User: The target is a Gp6 domain containing protein from Caudoviricetes, and the design is a 66-residue minibinder.

Target: MAASDVDIVNMALGHIGDRANVSAISPSDGSAQADAAARVYAHIRDWLLERFPWKFALRRSTLAERSDITMGSWDHIYAEPNNCLRVIGILPSGYSSDDSVVDFDTETDETGQGLILTDAEDATARYVARITDPGKFTPGFTETFSWFLAASLAGPIVKGETGRTEALRCIQMASLAFASAAGLSANQAKRRLDHIPDFIAARGVVLDDENAKIIRS

Starting design: SSFLLRLAEENDFSLEDQIELFIKFHQALAANTKGSVTVTLKGSDFRLTFEIDADLNVKSTGEKLD

The two are predicted to dock like this:
């Protein structure tokens, strides 16, 4: 389990054979490795959080209505919760189970703030939250993240076609770590993943190349 | 949703193309590339251009290849 962003970056550097250990990435300690990591760390973290409903990142909250906005095709417009990376389901008031989801759509207002559109009154959102504290990551998320980070760092540190080959190898390792961490076997957790059909149920978007398997999602 | 996820969903990129996009985009960011970065997605006959400014804000444009 990683205690810091630095620990995760140093894991990633180890994956590509770099012996340098960074001491800080926010702000960068000034090394080439820390500078490169600082440029991609948050983007890859958030990208990975969105690709699977990690239990440590799942939140639910009653939504705050935006009565200042109207959309003709939806009865209610809500503000996205703070730190919401992806809405995975909208539940009506008084729902009896997480399977009681209703139709929704998302948009962005003129200031860039997220909106949730649905017909449900007093709706509750289930969503993936942005988690920035590495202490809250599970070991499986941390390992997966370190491999995707390694793939991104291989180019700046490993030149040419070797850098692409190393990136593909790191993505293969990331895919294996992801499958283990997410519990994505043929015989478990599929019903819960049916709440997130975009990523987890992306059948046929799995490369059979061992080095290119991100995850069926 | 994240920038790359939205692009993949909007354009129905194959998994192979999504991997190529992930690698090229993030390696360009890690290398501190500024300006225009072009990625050719062979599986989709598609070309993406990323404009990366000094603050690492990214805009993308895409075109179908002949």
């Amino acid at each position: 389990m990683a205690a810091s962003d630095v620990d995760i970056v140093n894991m990633a550097l180890g994956h590509i054979g770099d012996r340098a250990n960074v001491s800080a990435i926010s702000p960068s300690d000034g090394s080439a490795q820390a500078d490169a990591a600082a440029r991609v760390y948050a983007h890859i973290r958030d990208w990975l959080l969105e690709r699977f409903p990690w239990k440590f990142a799942l939140r639910r909250s009653t939504l705050a209505e935006r009565s200042d906005i109207t959309m003709g095709s939806w009865d209610h417009i809500y503000a996205e919760p703070n730190n919401c990376l992806r809405v995975i389901g909208i539940l009506p008031s008084g729902y009896s189970s997480d399977d009681s989801v209703v139709d929704f759509d998302t948009e962005t207002d003129e200031t860039g703030q997220g909106l949730i559109l649905t017909d449900a009154e007093d709706a509750t959102a289930r969503y993936v939250a942005r988690i920035t504290d590495p202490g809250k990551f599970t070991p499986g998320f941390t390992e997966t993240f370190s491999w995707f980070l390694a793939a991104s760092l291989a180019g700046p540190i490993v030149k040419g076609e070797t850098g692409r080959t190393e990136a593909l190898r790191c993505i293969q390792m990331a895919s294996l770590a992801f499958a283990s961490a997410a519990g994505l076997s043929a015989n478990q957790a599929k019903r819960r993943l049916d709440h997130i059909p975009d990523f987890i149920a992306a059948r046929g978007v799995v490369l059979d190349d061992e080095n290119a398997k991100i995850i069926r999602s | 949703s994240s920038f790359l996820l939205r692009l993949a969903e909007e354009n129905d990129f194959s998994l192979e193309d999504q991997i190529e996009l992930f690698i090229k985009f993030h390696q360009a960011l890690a290398a501190n590339t500024k300006g225009s970065v072009t990625v050719t997605l062979k599986g989709s006959d598609f070309r993406l251009t990323f404009e990366i400014d000094a603050d690492l804000n990214v805009k993308s444009t895409g075109e179908k290849l002949d």

How does the design sit on the target?

Reply: Mostly through its second helix. Binder I19, F22 and I23 cover a hydrophobic patch that includes target I44, W47, F148 and I171. Binder E20 forms a salt bridge with target R164, while binder H26 and Q27 hydrogen-bond to target H43 and the backbone of target A151, respectively. The helix ends against target R39, V40 and P156, and binder S2 hydrogen-bonds to target E50. All structures and binding changes here are a model's predictions, not measurements.

User: What does the first round of binder edits, S14->K + F22->Y + H26->M + A30->M, do?

Reply: S14 has no lasting contact, but F22 sits in the hydrophobic patch, H26 bonds to target H43, and A30 rests against target A36, V40 and P156. The variant is a far poorer predicted binder, with no reliable placement. Disturbing several central positions at once may be too much, though no single edit can be blamed.

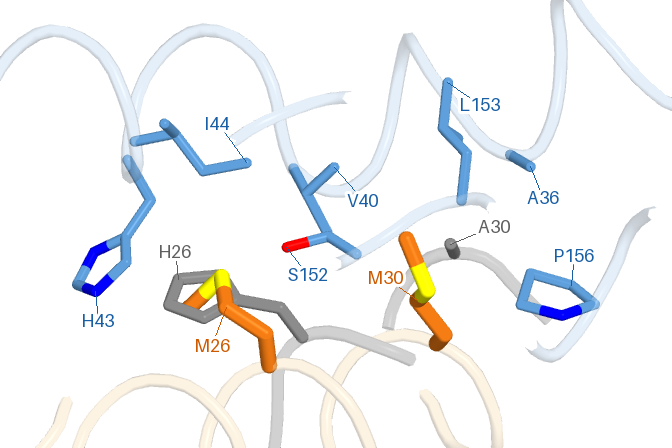
Binder A30->M and H26->M near target V40, H43 and P156, with old side chains gray, new ones orange and target residues blue. Dashes in these pictures mark polar contacts in a single prediction; the text counts only contacts that most of the models share.

User: What about L15->D + E16->D + E20->F + H26->V?

Reply: L15 and E16 make no consistent contact, while E20 pairs with target R164 and H26 with target H43. The calculation strongly disfavors this set and settles on no pose. Phenylalanine and valine cannot make those polar interactions, which is a plausible cause.

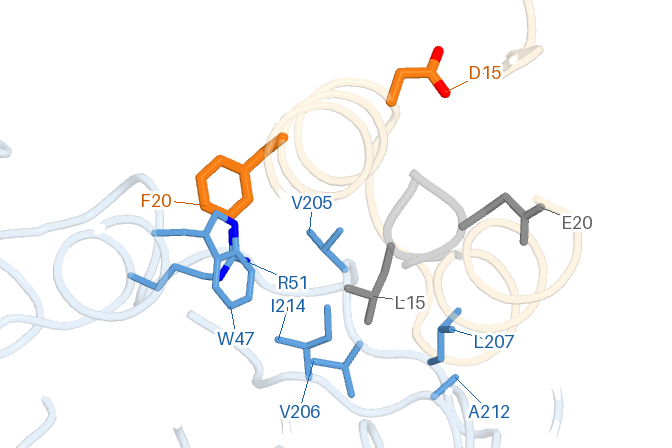
Binder E20->F and L15->D, overlaid on the earlier pose, with target W47, R51 and V205.

User: And L15->D + L56->I?

Reply: L15 has no regular partner, and L56 leans on target R39. The result is a better predicted binder, so both edits carry forward. In a shifted pose, D15 meets target I200, I56 loses its hold, and binder L29 reaches target H43 as binder F25 loses that contact and H26 its hydrogen bond. This trade does not clearly explain the gain.

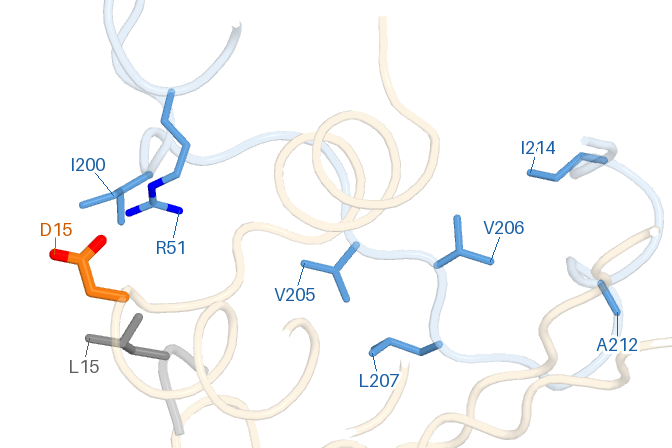
Binder L15->D near target R51, I200 and V205.

User: What happens with L5->W?

Reply: L5, in the first helix, lies against target E50. The edit is predicted to stabilize the complex and joins the best design so far. W5 spreads across target W47, E50 and R51 and hydrogen-bonds to the backbone of W47. The pose adjusts, binder F25 and H26 regain their interactions with target H43, and binder S1 bonds to target E50, though binder E9 loses a salt bridge to target R86. Tryptophan probably suits this site by combining a broad ring with a hydrogen-bond donor.

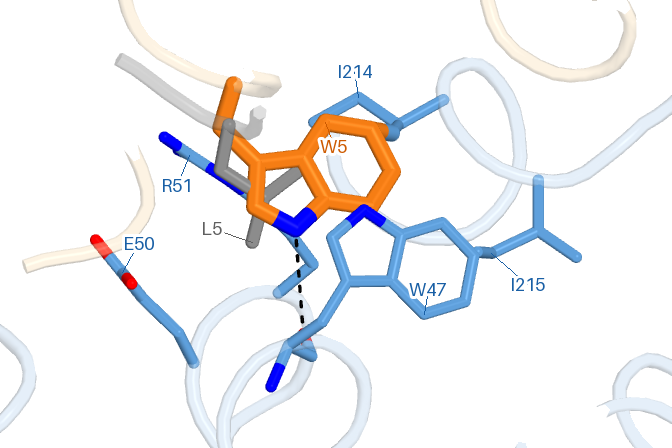
Binder L5->W beside target W47, E50 and R51.

User: How does I19->V + F46->M fare?

Reply: I19 touches target F148 and I171, while F46, on the second strand, has no stable contact. The pair is strongly disfavored. V19 keeps only target I171, M46 gains nothing, and binder I52 and V58 slip away from target R39 and H43. The smaller valine may cost packing, or methionine may alter the binder's own fold.

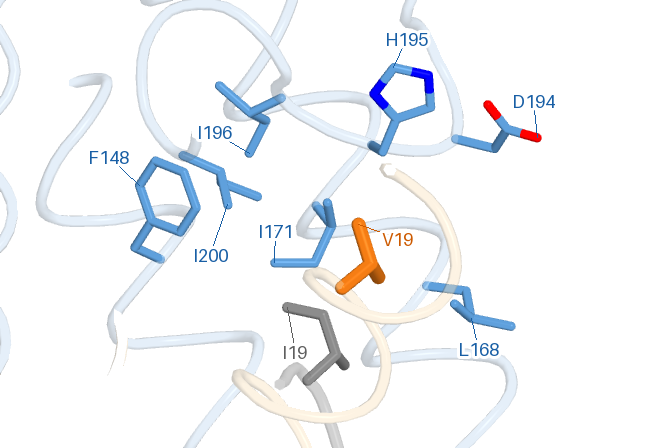
Binder I19->V near target F148, L168 and I171.

User: What of W5->F + D15->E + A30->I + N32->M?

Reply: W5 bonds to target W47 and A30 meets target R39 and P156, while D15 grazes the target's C-terminus and N32 grazes target R39. Predicted binding is far poorer. I30 touches more of the target and M32 rests on target R39, but F5 retains only target R51 and E15 has no partner. Binder H26 also loses its hydrogen bond. The added packing seemingly cannot offset these losses.

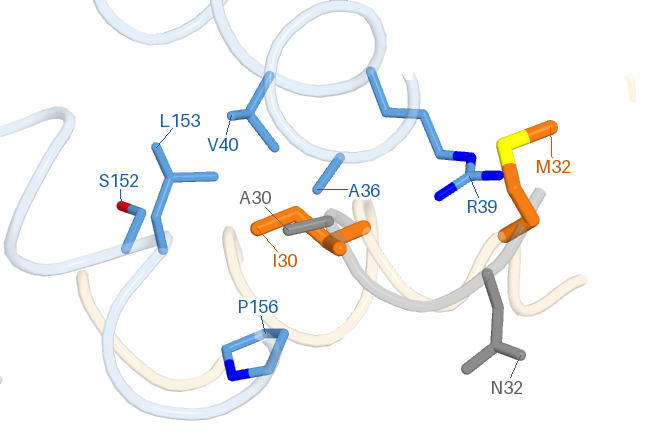
Binder A30->I and N32->M near target A36, R39, V40 and P156.

User: And T33->D alone?

Reply: T33, in the loop after the second helix, only brushes target R39. The edit is predicted to destabilize the complex greatly. D33 forms no salt bridge with that arginine, and as the pose moves, binder L4 leaves target W47. Other contacts appear, so the contacts do not explain so large a drop.

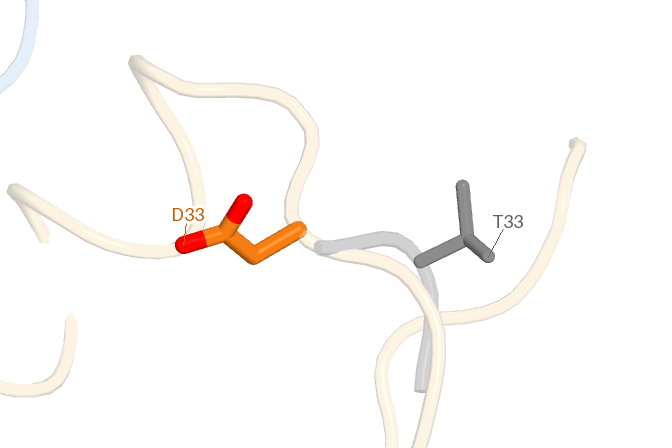
Binder T33->D, with the old binder overlaid on the new pose and no target residue near enough to draw.

User: What does I19->V + T33->D + I56->G + G62->A give?

Reply: I19 lies on target F148 and I171, T33 and I56 skim target R39, and G62 has no lasting contact. This combination is favored by the calculation and becomes the best design so far. V19 touches target I171, D33 just brushes target R39, and G56 and A62 have no regular partners. With the pose shifted, binder W5 reaches target I200, binder D15 meets target D198, and binder E20 pairs with target R164.

I19->V and T33->D both appeared in disfavored variants, so context matters. The third-strand edits at 56 and 62 may change how the binder settles, but neither is tested alone.

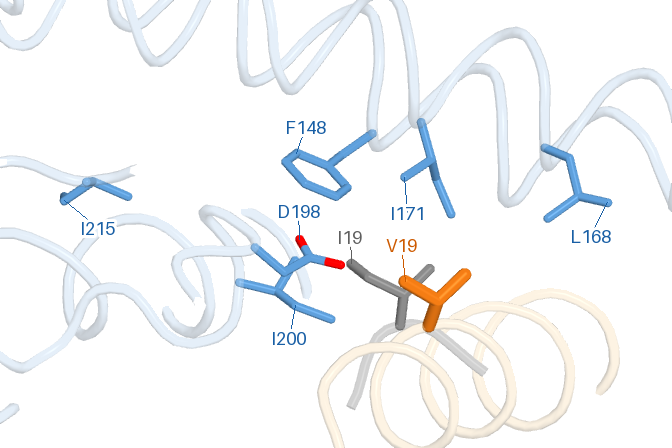
Binder I19->V with target F148, I171, D198 and I200.

User: How about L4->M + D15->E + E20->K + A30->E?

Reply: L4 contacts target H43 and W47, while D15, E20 and A30 meet target D198, R164 and P156, respectively. This is a much poorer predicted binder, without a dependable pose. Lysine may repel target R164, and glutamate may be too large and polar for the site at binder position 30.

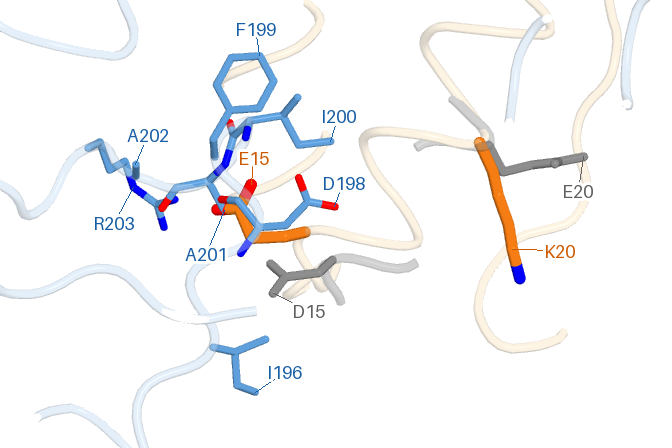
Binder D15->E and E20->K, overlaid on the earlier pose, with target D198, I200 and R203.

User: What comes of W5->L + Q18->R + V19->F + E20->D?

Reply: W5 bonds to target W47, Q18 has no partner, V19 touches target I171, and E20 pairs with target R164. The calculation heavily disfavors the variant. F19 adds target F148, but L5 loses target W47 and I200, and neither R18 nor D20 engages. Leucine lacks the ring's donor, and aspartate is probably too short for the salt bridge.

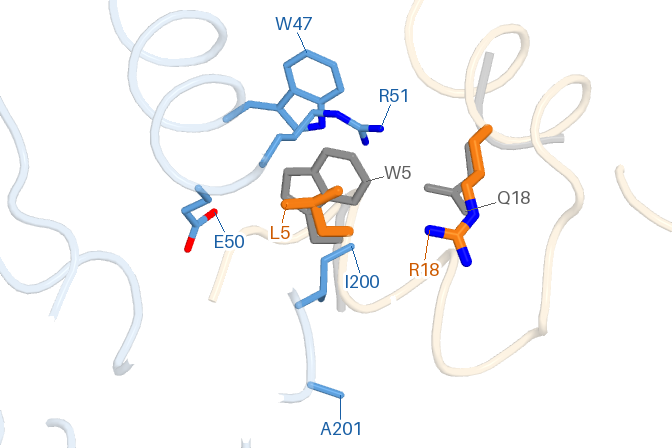
Binder W5->L and Q18->R near target W47, E50, R51 and I200.

User: And Q18->V + V19->N + Q27->T + D33->Y?

Reply: Q27 bonds to the backbone of target A151 and V19 touches target I171, while Q18 and D33 contribute little contact. Modelled binding falls sharply, and the binder adopts a different pose. N19 still meets target I171, T27 touches only target P156, and V18 and Y33 have no partners. Threonine likely cannot reach as far as glutamine, and asparagine is a polar match for a hydrophobic spot.

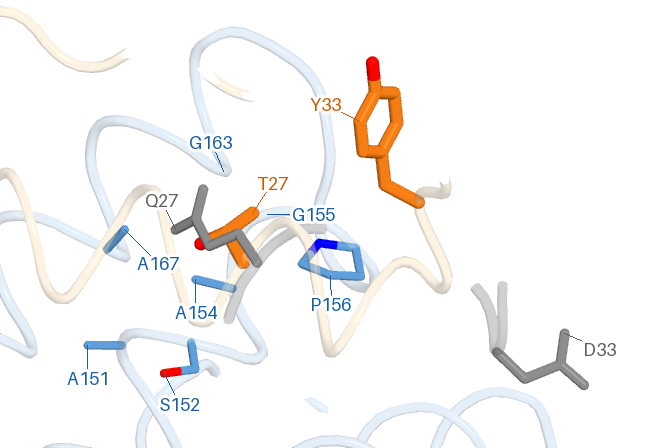
Binder Q27->T and D33->Y with target A151, S152, G155 and P156.

User: What does the round with S2->D + W5->L + E9->F + K34->E show?

Reply: S2 bonds to target E50 and W5 to target W47, while E9 and K34 hold nothing on the target. The complex is predicted to be far less stable. D2 gains a salt bridge with target R51 but sits close to the negative target E50. L5 touches only target R51 and P197, and F9 and E34 add nothing. Charge repulsion and the missing tryptophan could both contribute.

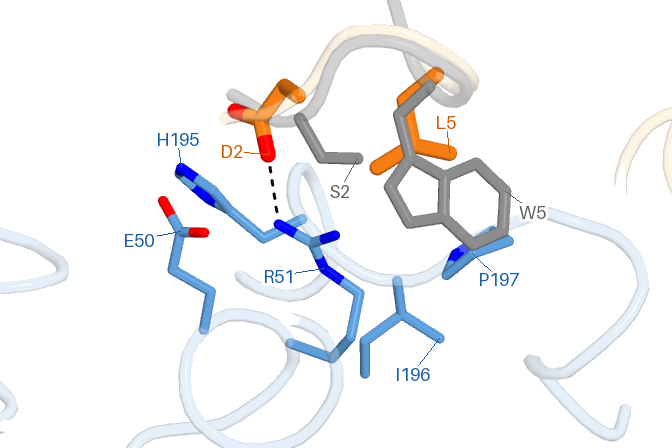
Binder W5->L and S2->D near target E50, R51 and P197, with the old binder overlaid on the new pose.

User: What about Q27->L by itself?

Reply: Besides its bond to target A151, Q27 lies along target S152 and G155. This one edit makes a far poorer predicted binder, with no trustworthy placement. Leucine's side chain cannot hydrogen-bond, so the result suggests that glutamine's long reach and amide tip matter here, consistent with the threonine variant.

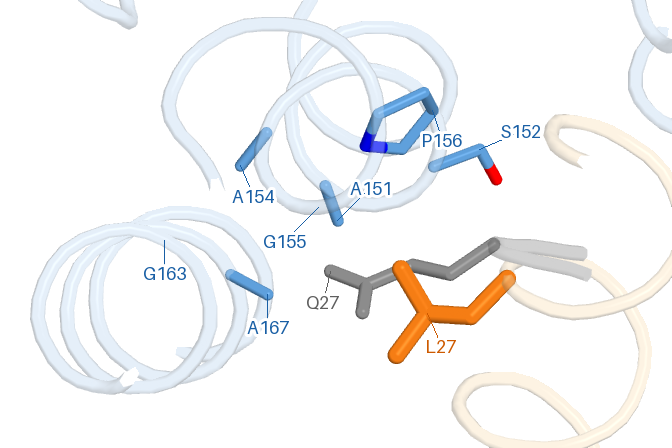
Binder Q27->L beside target A151, S152 and G155.

User: How does W5->F + H26->L + Q27->F + A30->G do?

Reply: W5, H26 and Q27 hydrogen-bond to target W47, H43 and A151, respectively, and A30 rests on target P156. The set is strongly disfavored, and no clear pose emerges. The replacements cannot make those side-chain bonds, and glycine may also loosen the helix.

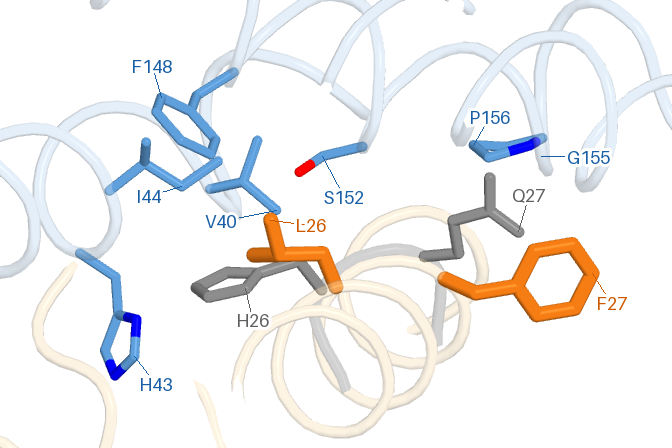
Binder Q27->F and H26->L, overlaid on the earlier pose, with target H43, I44 and S152.

User: And F25->S + A30->V?

Reply: F25 lies against target H43, and A30 sits by target R39 and P156. Predicted binding is much weaker, and the binder's position is uncertain. Serine gives up aromatic packing, while branched valine may fit the helix end less well. Either could be responsible.

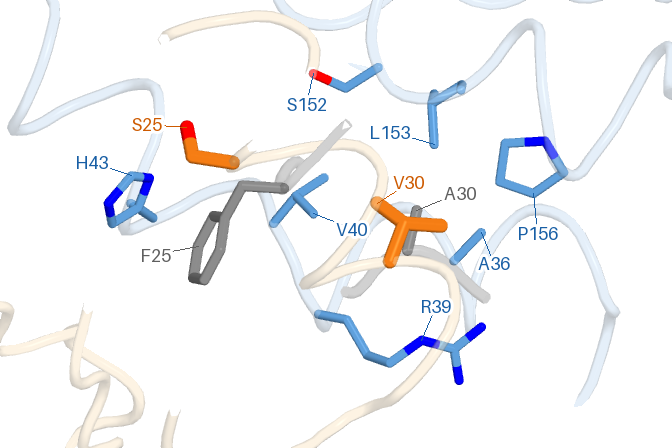
Binder A30->V and F25->S near target R39, V40, H43 and P156.

User: What happens with L4->Q + D33->W?

Reply: L4 nestles against target H43 and W47, and D33 hardly reaches target R39. These edits are predicted to destabilize the complex severely. The binder sits differently, and neither new residue keeps a contact. Losing leucine may unseat the first helix, although the bulky loop edit could matter too.

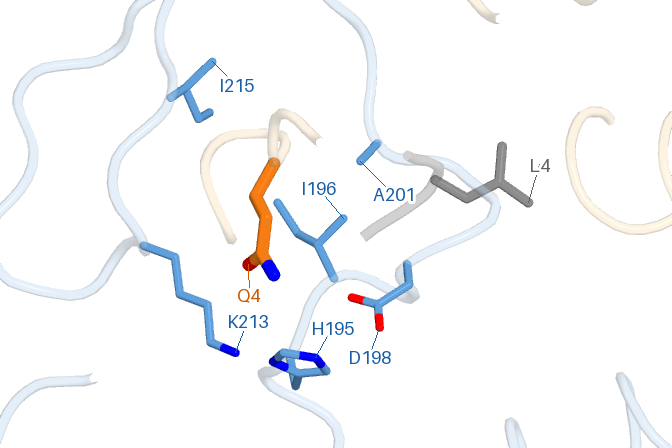
Binder L4->Q with target H195, I196 and D198, the old binder overlaid on the new pose.

User: What about S1->R + I52->T?

Reply: S1 hydrogen-bonds to target E50, and I52, on the second strand, touches target R39. Predicted binding is essentially unchanged, and the edits are not kept. R1 lies against target E50 and T52 loses contact, while binder Q27 and D33 pick up target P156 and R39. These peripheral contacts appear exchangeable.

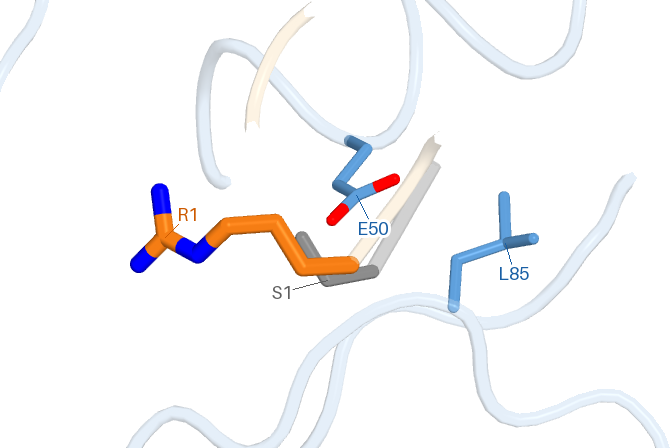
Binder S1->R near target E50 and L85.

User: Which design is best overall?

Reply: The one carrying L5->W + L15->D + I19->V + T33->D + L56->G + G62->A, with position 56 passing through isoleucine. It is a far better predicted binder than the start, and its interface is modelled with confidence.

Final design: SSFLWRLAEENDFSDEDQVELFIKFHQALAANDKGSVTVTLKGSDFRLTFEIDADGNVKSTAEKLD

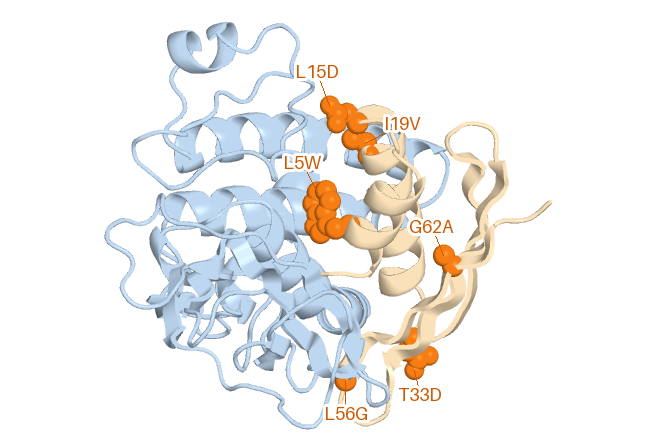
The whole final complex, with the target pale blue, the binder pale orange and side chains that differ from the start as orange spheres.

User: So what does this target want from a binder?

Reply: The predictions favor a helix with hydrophobic side chains at binder 19, 22 and 23, covering target I44, W47, F148 and I171, with binder F25 and L29 against target H43. Polar residues flank that patch: binder E20 for target R164, binder H26 for target H43, and binder Q27 for the backbone of target A151. Toward the N-terminus, they favor binder S2, L4 and W5 around target W47 and E50. Tryptophan at 5 and glutamine at 27 have the clearest support, since single edits isolate them.

The predictions argue against shrinking W5, removing the hydrogen-bonding groups at binder 26 and 27, shortening or reversing the charge-bearing side chain at 20, putting an acid beside target E50, or replacing the small alanine at binder 30. Most of those warnings rest on combined edits and are less certain. Binder loop and strand positions with little contact can also sway predicted binding, so they are best judged in the context of the whole design.